Interviewer: What is the target, and where does the binder sit?

Designer: The target is a DUF1858 domain-containing protein. The binder, a nanobody, sits on a mostly helical surface where glutamates flank hydrophobic side chains. All structures here are predicted, and the binding verdicts are computed from them rather than measured.

Interviewer: The target sequence is: MKEVDLKKSVHDLTETYPELIGILKELGFLGVANGVMRNTVGRVTTIPQGAQKMGKDLGEVIKILEASGFQIKP

The starting nanobody is: EVQLVESGGGLVQPGGSLRLSCAASGFPLRYVYMSWVRQAPGKGLEWIGRIRLLGSTQYNPSLKSLVTISRDNSKNTLYLQMNSLRAEDTATYYCARELPALGRFDYWGQGTTVTVSS

The predicted pose of the binder on its target:
């Protein structure tokens, strides 16, 4: 069971689940593939915040993460 | 309910081309990674390639010059274009839905059979 807690930072989620790096990059999260950015901006950014900043529909992001096999904790 | 239905198989001459279709229902293709896999008679499964969320593709290096994967999100249909077909490409071809978080496929089609024969 792989749970994505939407209150956690992008840094913490991608450290726990490295496969999220590729999925989030495919979803348009800029900088997520860059380790320096994950360790800086990613520590203070959640998936909802990143989706908002990039103009991505959070509902669609959640559906794609669920379709990838994650459980989402809001 | 999730269904995957392959079509477009048949008899084709060596050197010929063929396009296979995979009609998906129960989920939008744009939300998932999809793969094509084939099985020649008496052989194991051979992965052909995948298409990812934004439409980028990755191919089995031994097949990449012969195949192209595409999809039409408005028709919810995945395609496999095969060119320069050889007798060894005779196989049943399947589409499969991926679960990247778990490293496996969760749904498979029934397959469509391609026979390459003179």
């Amino acid at each position: 069971m792989k749970e994505v807690d939407l209150k956690k930072s992008v840094h913490d989620l991608t450290e726990t689940y490295p496969e999220l790096i590729g999925i989030l990059k495919e979803l348009g999260f800029l900088g997520v593939a860059n380790g320096v950015m994950r360790n800086t901006v990613g520590r203070v950014t959640t998936i909802p915040q990143g989706a908002q900043k990039m103009g991505k529909d959070l509902g669609e992001v959640i559906k794609i993460l669920e379709a990838s096999g994650f459980q989402i904790k809001p | 309910e999730v269904q995957l239905v392959e079509s477009g198989g048949g008899l084709v001459q060596p050197g010929g081309s063929l396009r296979l279709s995979c009609a998906a229902s129960g989920f939008p293709l744009r939300y998932v990674y999809m793969s094509w896999v084939r099985q020649a008679p008496g052989k194991g499964l051979e992965w052909i390639g995948r298409i990812r969320l934004l439409g980028s593709t990755q191919y089995n290096p031994s097949l990449k010059s012969l195949v192209t994967i595409s999809r039409d999100n408005s028709k919810n249909t995945l395609y496999l274009q095969m060119n320069s077909l050889r007798a060894e490409d005779t196989a049943t071809y399947y589409c499969a839905r991926e679960l990247p978080a778990l490293g496996r496929f969760d749904y498979w089609g029934q397959g469509t059979t391609v026979t390459v024969s003179s």

Numbering sequentially along each chain, without an antibody scheme, what touches what?

Designer: The binder's CDR1 loop meets target Glu60, Lys63 and Ile64. CDR2 gathers around target Glu26, while CDR3 lies against target Lys2 and Ser68 through Phe70. Each variant is made from, and compared with, the best design so far, called the reference.

Interviewer: In CDR3, Leu99 only grazes target Ala67, Ser68 and Gly69. How do you rate Leu99 to Lys?

Designer: Neutral, most likely: predicted binding is about the same, so leucine stays. Lysine rests against all three residues and hydrogen-bonds to the Ala67 backbone, but the added contact brings no evident advantage.

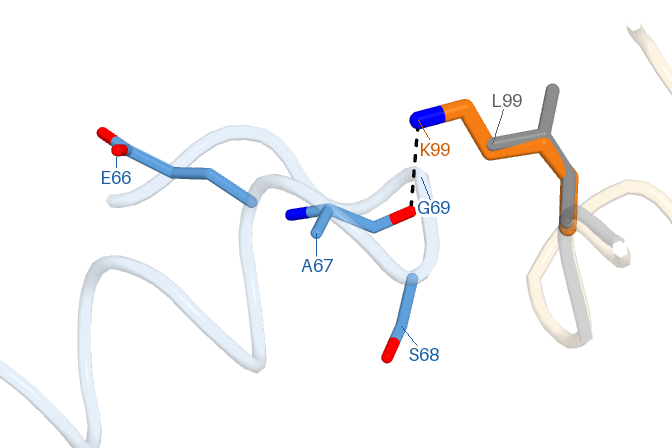
Leu99 to Lys beside target Ala67, Ser68 and Gly69, with the old side chain gray, the new one orange and target residues blue. Only one of the repeated predictions is pictured each time, with dashes for its possible hydrogen bonds; the description keeps to bonds found in a majority of the models.

Interviewer: Binder Ala101 makes backbone hydrogen bonds with target Lys2 and Ser68 and touches Gly69 and Phe70. Does Ala101 to Val tighten or loosen the complex?

Designer: It loosens the modelled complex greatly, leaving no reliable pose. With the backbone held so close, there is probably no room for a branched side chain.

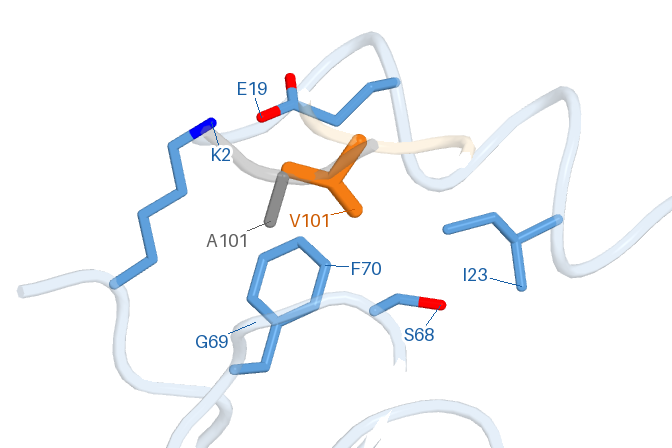
Ala101 to Val near target Lys2, Ser68, Gly69 and Phe70.

Interviewer: In CDR2, Leu54 lies against target Glu26 and makes a backbone hydrogen bond to it. Is the Leu54 to Ser variant tighter or looser?

Designer: Tighter, by prediction, and it becomes the reference. Serine keeps the backbone bond and adds another hydrogen bond to Glu26. Binder Ser56 also gains one to Glu26, and binder Tyr31 to target Glu60. A small hydroxyl side chain plausibly suits the carboxylate better than leucine does.

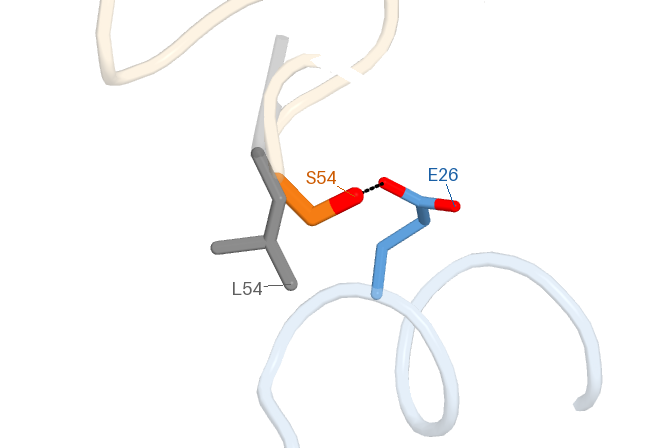
Leu54 to Ser beside target Glu26.

Interviewer: Binder Tyr31 now bonds to target Glu60 and lies along Lys63 and Ile64, while binder Leu99 touches target Ser68. Would skipping Tyr31 to Lys with Leu99 to Val mean missing a better binder?

Designer: No, predicted binding falls steeply, and no convincing complex emerges. Losing the aromatic ring may matter, but the two replacements cannot be separated.

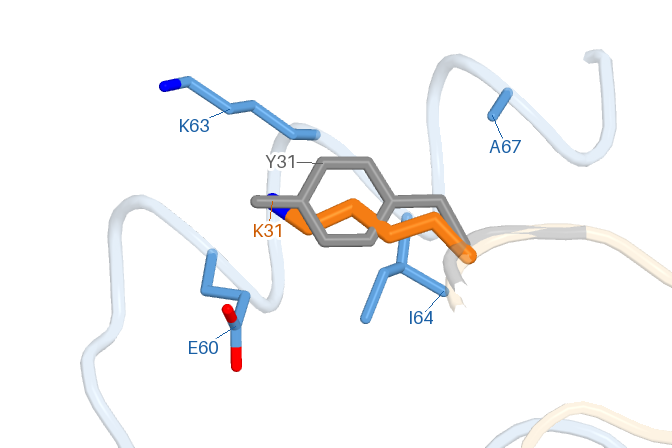
Tyr31 to Lys, laid onto the earlier pose, near target Glu60, Lys63 and Ile64.

Interviewer: Binder Tyr33 touches target Glu26. Binder Leu53 makes a backbone bond to that glutamate and nestles against target Leu27 and Ile64. Rate Tyr33 to Phe with Leu53 to Gln.

Designer: Very harmful, according to the prediction, which cannot place the binder confidently. Polar glutamine may suit that hydrophobic patch poorly, although losing the tyrosine hydroxyl could contribute.

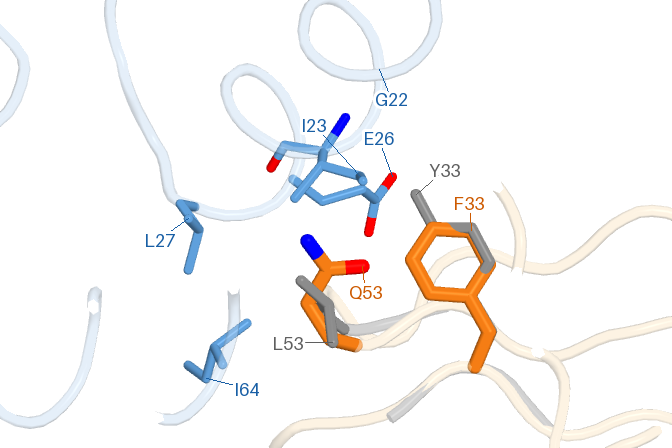
Tyr33 to Phe and Leu53 to Gln, laid onto the earlier pose, near target Glu26, Leu27 and Ile64.

Interviewer: Binder Tyr33 still touches target Glu26, and Pro100 in CDR3 meets target Ile23 and Ser68. Does Tyr33 to Arg with Pro100 to Ile tighten or loosen the complex?

Designer: It tightens the modelled complex, and both are carried forward. Arg33 forms a salt bridge with Glu26. Ile100 keeps proline's contacts, reaches target Glu19 and bonds backbone to backbone with Ser68. Charge pairing could help, as could a backbone NH, which proline lacks. Binder Leu53 also reaches Ile23, though binder Tyr31 and Ser54 lose their hydrogen bonds to the target, leaving Ser54 simply resting on Glu26.

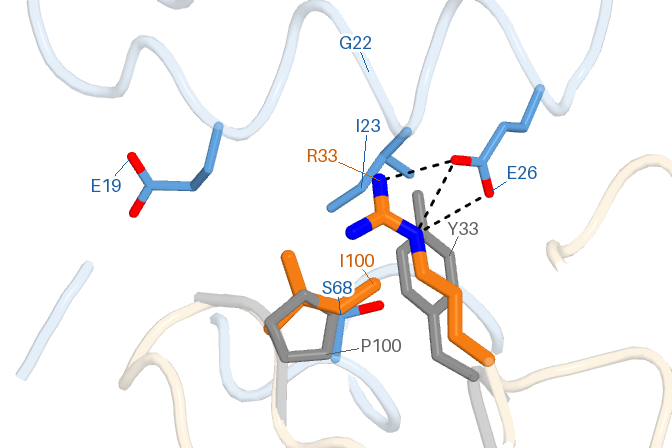
Tyr33 to Arg and Pro100 to Ile with target Glu19, Ile23, Glu26 and Ser68.

Interviewer: Binder Tyr31 still lies across target Glu60, Lys63 and Ile64. Is Tyr31 to Phe tighter or looser than the reference?

Designer: Far looser in the prediction, with no dependable pose. Only the hydroxyl is removed, and it has no hydrogen bond to the target in this reference, so the contacts don't explain the loss.

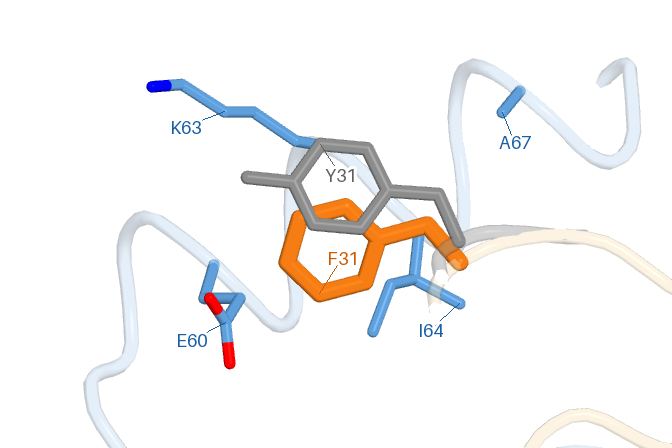
Tyr31 to Phe, laid onto the earlier pose, near target Glu60, Lys63 and Ile64.

Interviewer: In CDR1, Arg30 forms a salt bridge with target Glu60. Would dropping the Arg30 to His variant mean missing an improvement?

Designer: No, computed binding declines sharply, and the binder's placement becomes uncertain. Histidine is shorter and mostly uncharged, so it probably cannot sustain the bridge.

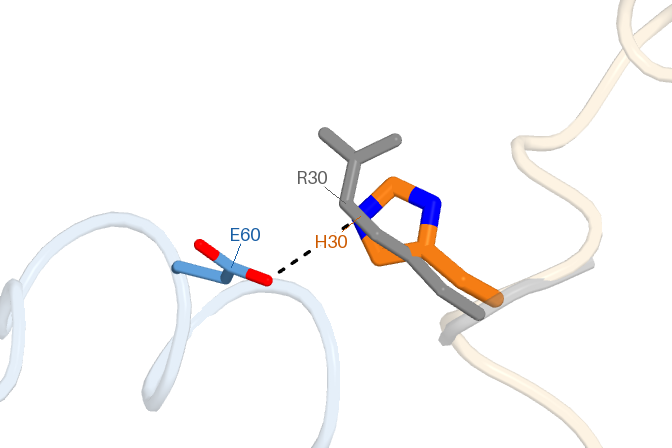
Arg30 to His beside target Glu60.

Interviewer: Binder Ile100 contacts target Glu19, Ile23 and Ser68. How does Ile100 to Arg rate?

Designer: Strongly harmful to predicted binding, with no trustworthy pose. Despite the nearby glutamate, a long, charged side chain may fit badly against Ile23.

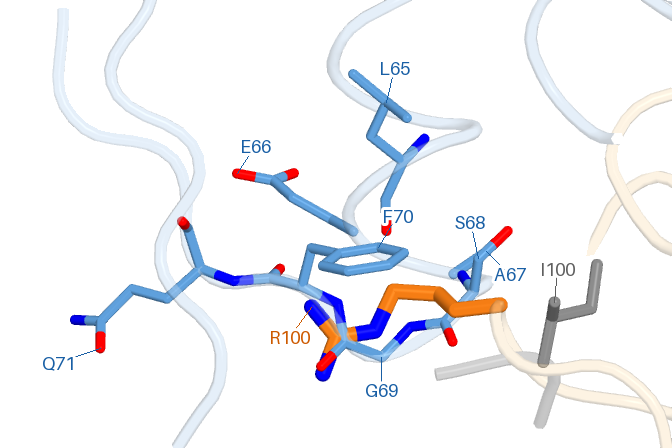
Ile100 to Arg, laid onto the earlier pose, near target Ala67, Ser68, Gly69 and Phe70.

Interviewer: Binder Leu53 sits against target Ile23, Glu26 and Ile64, and binder Leu99 against target Gly69. Does Leu53 to Met with Leu99 to Ser tighten or loosen things?

Designer: It loosens the modelled complex severely, and no clear arrangement emerges. Flexible methionine may fill the patch less well than branched leucine, but either replacement could be responsible.

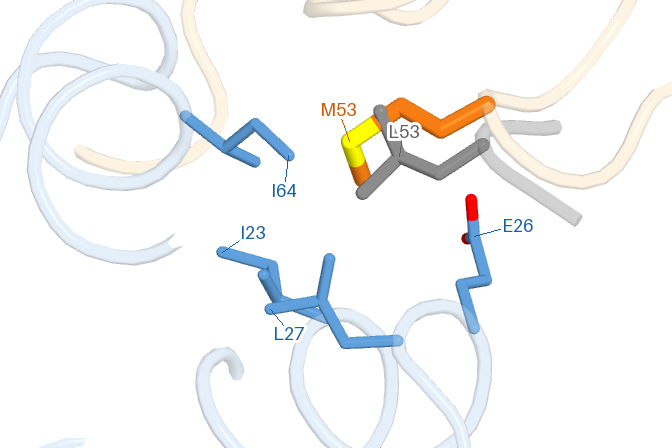
Leu53 to Met among target Ile23, Glu26, Leu27 and Ile64.

Interviewer: Take Tyr31 to His, at the contact with target Glu60, Lys63 and Ile64, plus Ser54 to Gly, against target Glu26. Tighter or looser?

Designer: Much looser, as predicted binding goes, and without a credible pose. Histidine offers a smaller, more polar ring, and glycine may make CDR2 too flexible. Their separate effects are unknown.

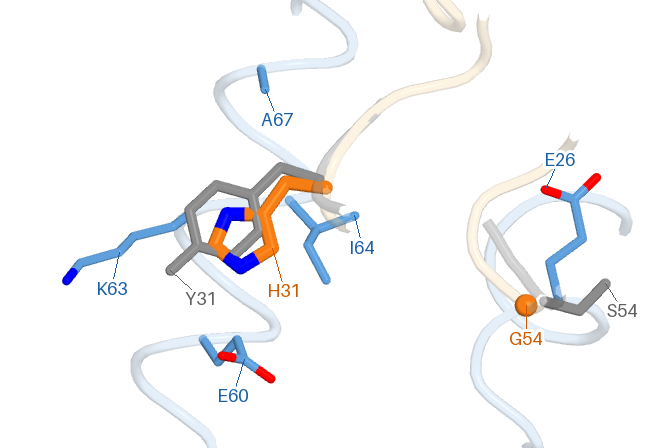
Tyr31 to His and Ser54 to Gly, laid onto the earlier pose, near target Glu26, Glu60, Lys63 and Ile64.

Interviewer: Return to binder Arg30 and its bridge to target Glu60. Would leaving out Arg30 to Thr cost us a better binder?

Designer: No, it is predicted to bind far worse. Threonine makes no lasting target contact, and binder Leu53 and Ser54 lose their packing against target Ile23 and Glu26, respectively. As with histidine, the likely problem is lost reach and charge.

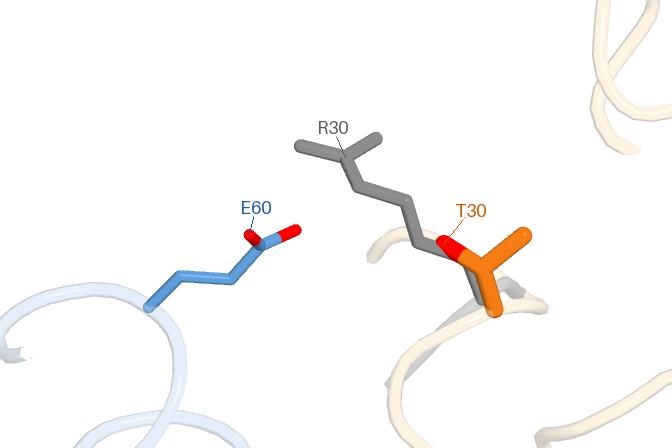
Arg30 to Thr beside target Glu60.

Interviewer: Binder Arg33 bridges to target Glu26, and Arg52 in CDR2 leans on the same residue. Rate Arg33 to Tyr with Arg52 to Leu.

Designer: Very harmful in the model. Both new residues touch Glu26, but the salt bridge is gone, and binder Leu53 loses target Ile23. Binder Ser54 regains its hydrogen bonds to Glu26, which apparently cannot make up for removing both positive charges.

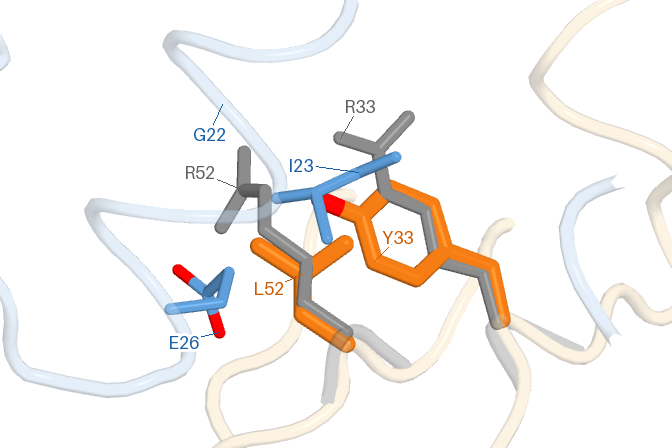
Arg33 to Tyr and Arg52 to Leu near target Gly22, Ile23 and Glu26.

Interviewer: With binder Arg52 against target Glu26 and binder Leu99 against target Gly69, does Arg52 to Leu with Leu99 to Asn tighten or loosen the complex?

Designer: It tightens the predicted complex, and both enter the reference. Leu52 still touches Glu26, Asn99 only brushes target Ser68 and Gly69, and binder Val32 gains contact with target Ala67. These contacts don't clearly explain the gain, and neither replacement earns sole credit. Since Leu52 is tolerated here, the previous variant probably suffered from losing Arg33.

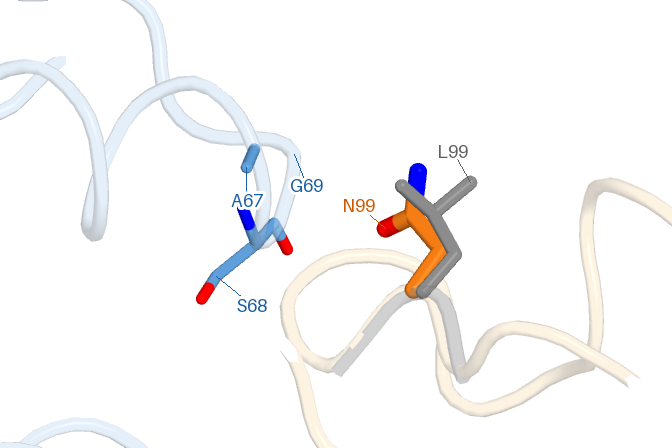
Leu99 to Asn near target Ala67, Ser68 and Gly69.

Interviewer: Binder Arg33 and Leu52 both meet target Glu26. Is Arg33 to Tyr with Leu52 to Trp tighter or looser than the reference?

Designer: Far looser in the model, and the binder sits differently. Tyr33 has no consistent target contact, while Trp52 lies against target Lys53. The lost bridge, the added bulk or both may disfavor the earlier pose.

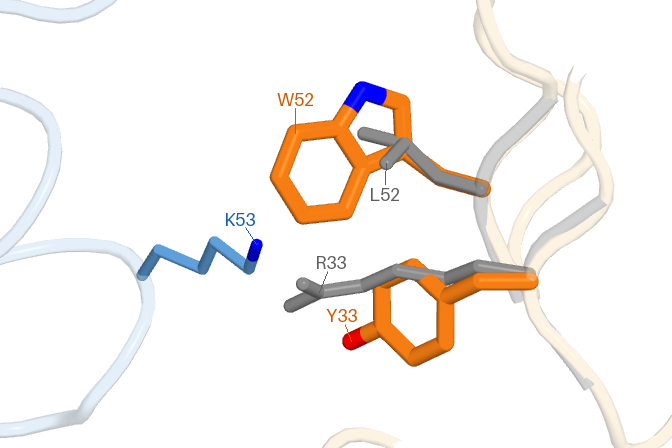
Arg33 to Tyr and Leu52 to Trp near target Lys53, with the old binder laid onto the new pose.

Interviewer: In CDR1, Val32 touches target Ala67. Would passing over Val32 to Trp mean missing a better binder?

Designer: No, expected binding drops a long way, with no well-defined pose. Tryptophan is probably too large for the space valine occupies.

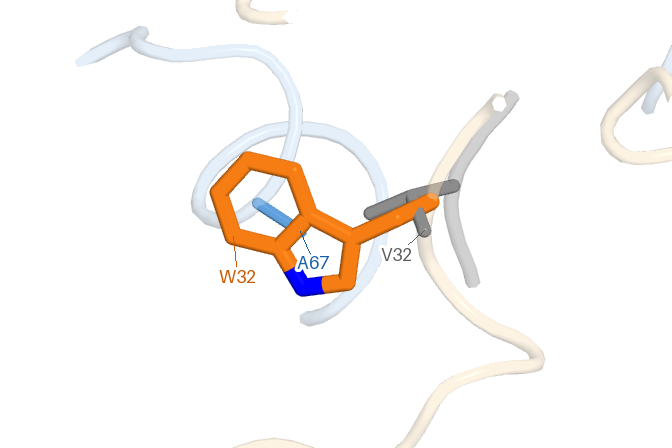
Val32 to Trp beside target Ala67.

Interviewer: Binder Ile100 touches target Glu19 and Ile23 and shares a backbone bond with Ser68. Rate Ile100 to Val.

Designer: Beneficial, by prediction, and it becomes the reference. Valine keeps those contacts, while binder Leu53 gains packing against target Leu27, and binder Ala101 against target Lys2. A hydrophobic side chain one carbon smaller may let the loops settle closer.

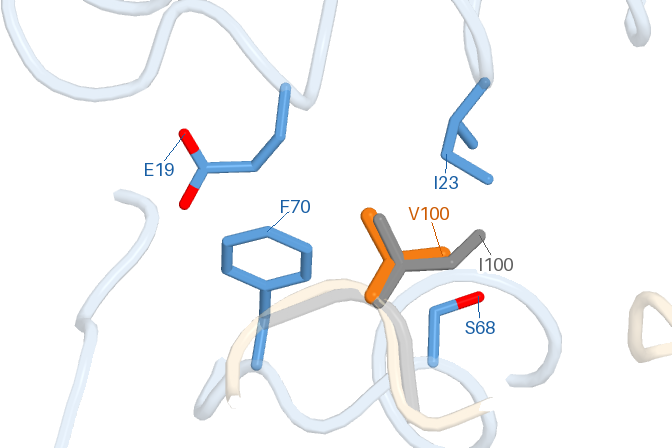
Ile100 to Val with target Glu19, Ile23, Ser68 and Phe70.

Interviewer: Binder Arg33 retains its salt bridge to target Glu26. Does Arg33 to Asn tighten or loosen the complex?

Designer: It loosens the modelled complex greatly, leaving the pose unresolved. Short, neutral asparagine cannot form that bridge, which supports the inference that losing it also hurt both variants that restored tyrosine.

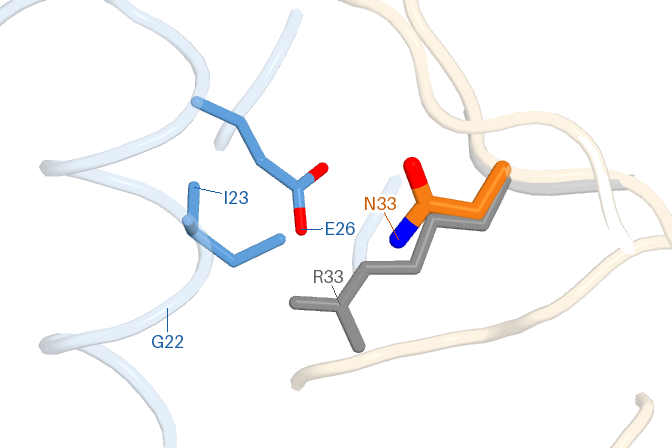
Arg33 to Asn, laid onto the earlier pose, near target Gly22, Ile23 and Glu26.

Interviewer: Which design ranks best overall?

Designer: The one that differs from the start by Tyr33 to Arg, Arg52 to Leu, Leu54 to Ser, Leu99 to Asn and Pro100 to Val. Its predicted binding is far better than the start's, and its interface is confidently modelled.

Its sequence is: EVQLVESGGGLVQPGGSLRLSCAASGFPLRYVRMSWVRQAPGKGLEWIGRILLSGSTQYNPSLKSLVTISRDNSKNTLYLQMNSLRAEDTATYYCARENVALGRFDYWGQGTTVTVSS

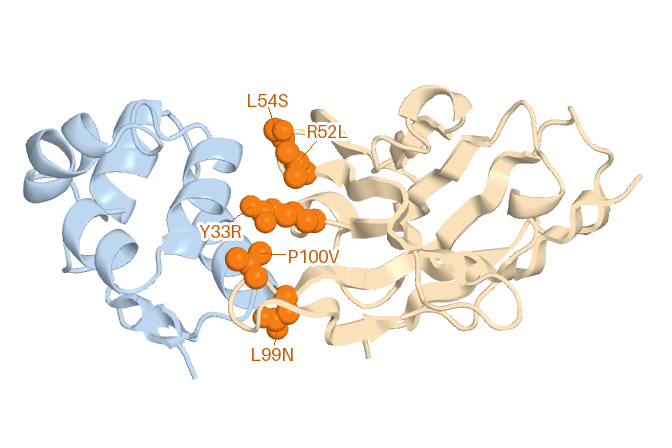
The whole final complex, with the target pale blue, the binder pale orange and side chains that differ from the start as orange spheres.

Interviewer: So what does this target want from a binder?

Designer: The predictions favor two long, positive side chains, binder Arg30 and Arg33, paired with target Glu60 and Glu26. They favor binder Tyr31 across target Glu60, Lys63 and Ile64, and binder Leu53 on the hydrophobic patch of target Ile23, Leu27 and Ile64. In CDR3, they prefer compact, nonpolar Val100 and Ala101, whose backbones bond to target Ser68. Serine is preferred to leucine at binder position 54, while Leu52 and Asn99 are supported only as a pair.

They argue against giving up either salt bridge, adding bulk at binder positions 32 or 101, putting arginine at 100, or replacing Tyr31, even with phenylalanine.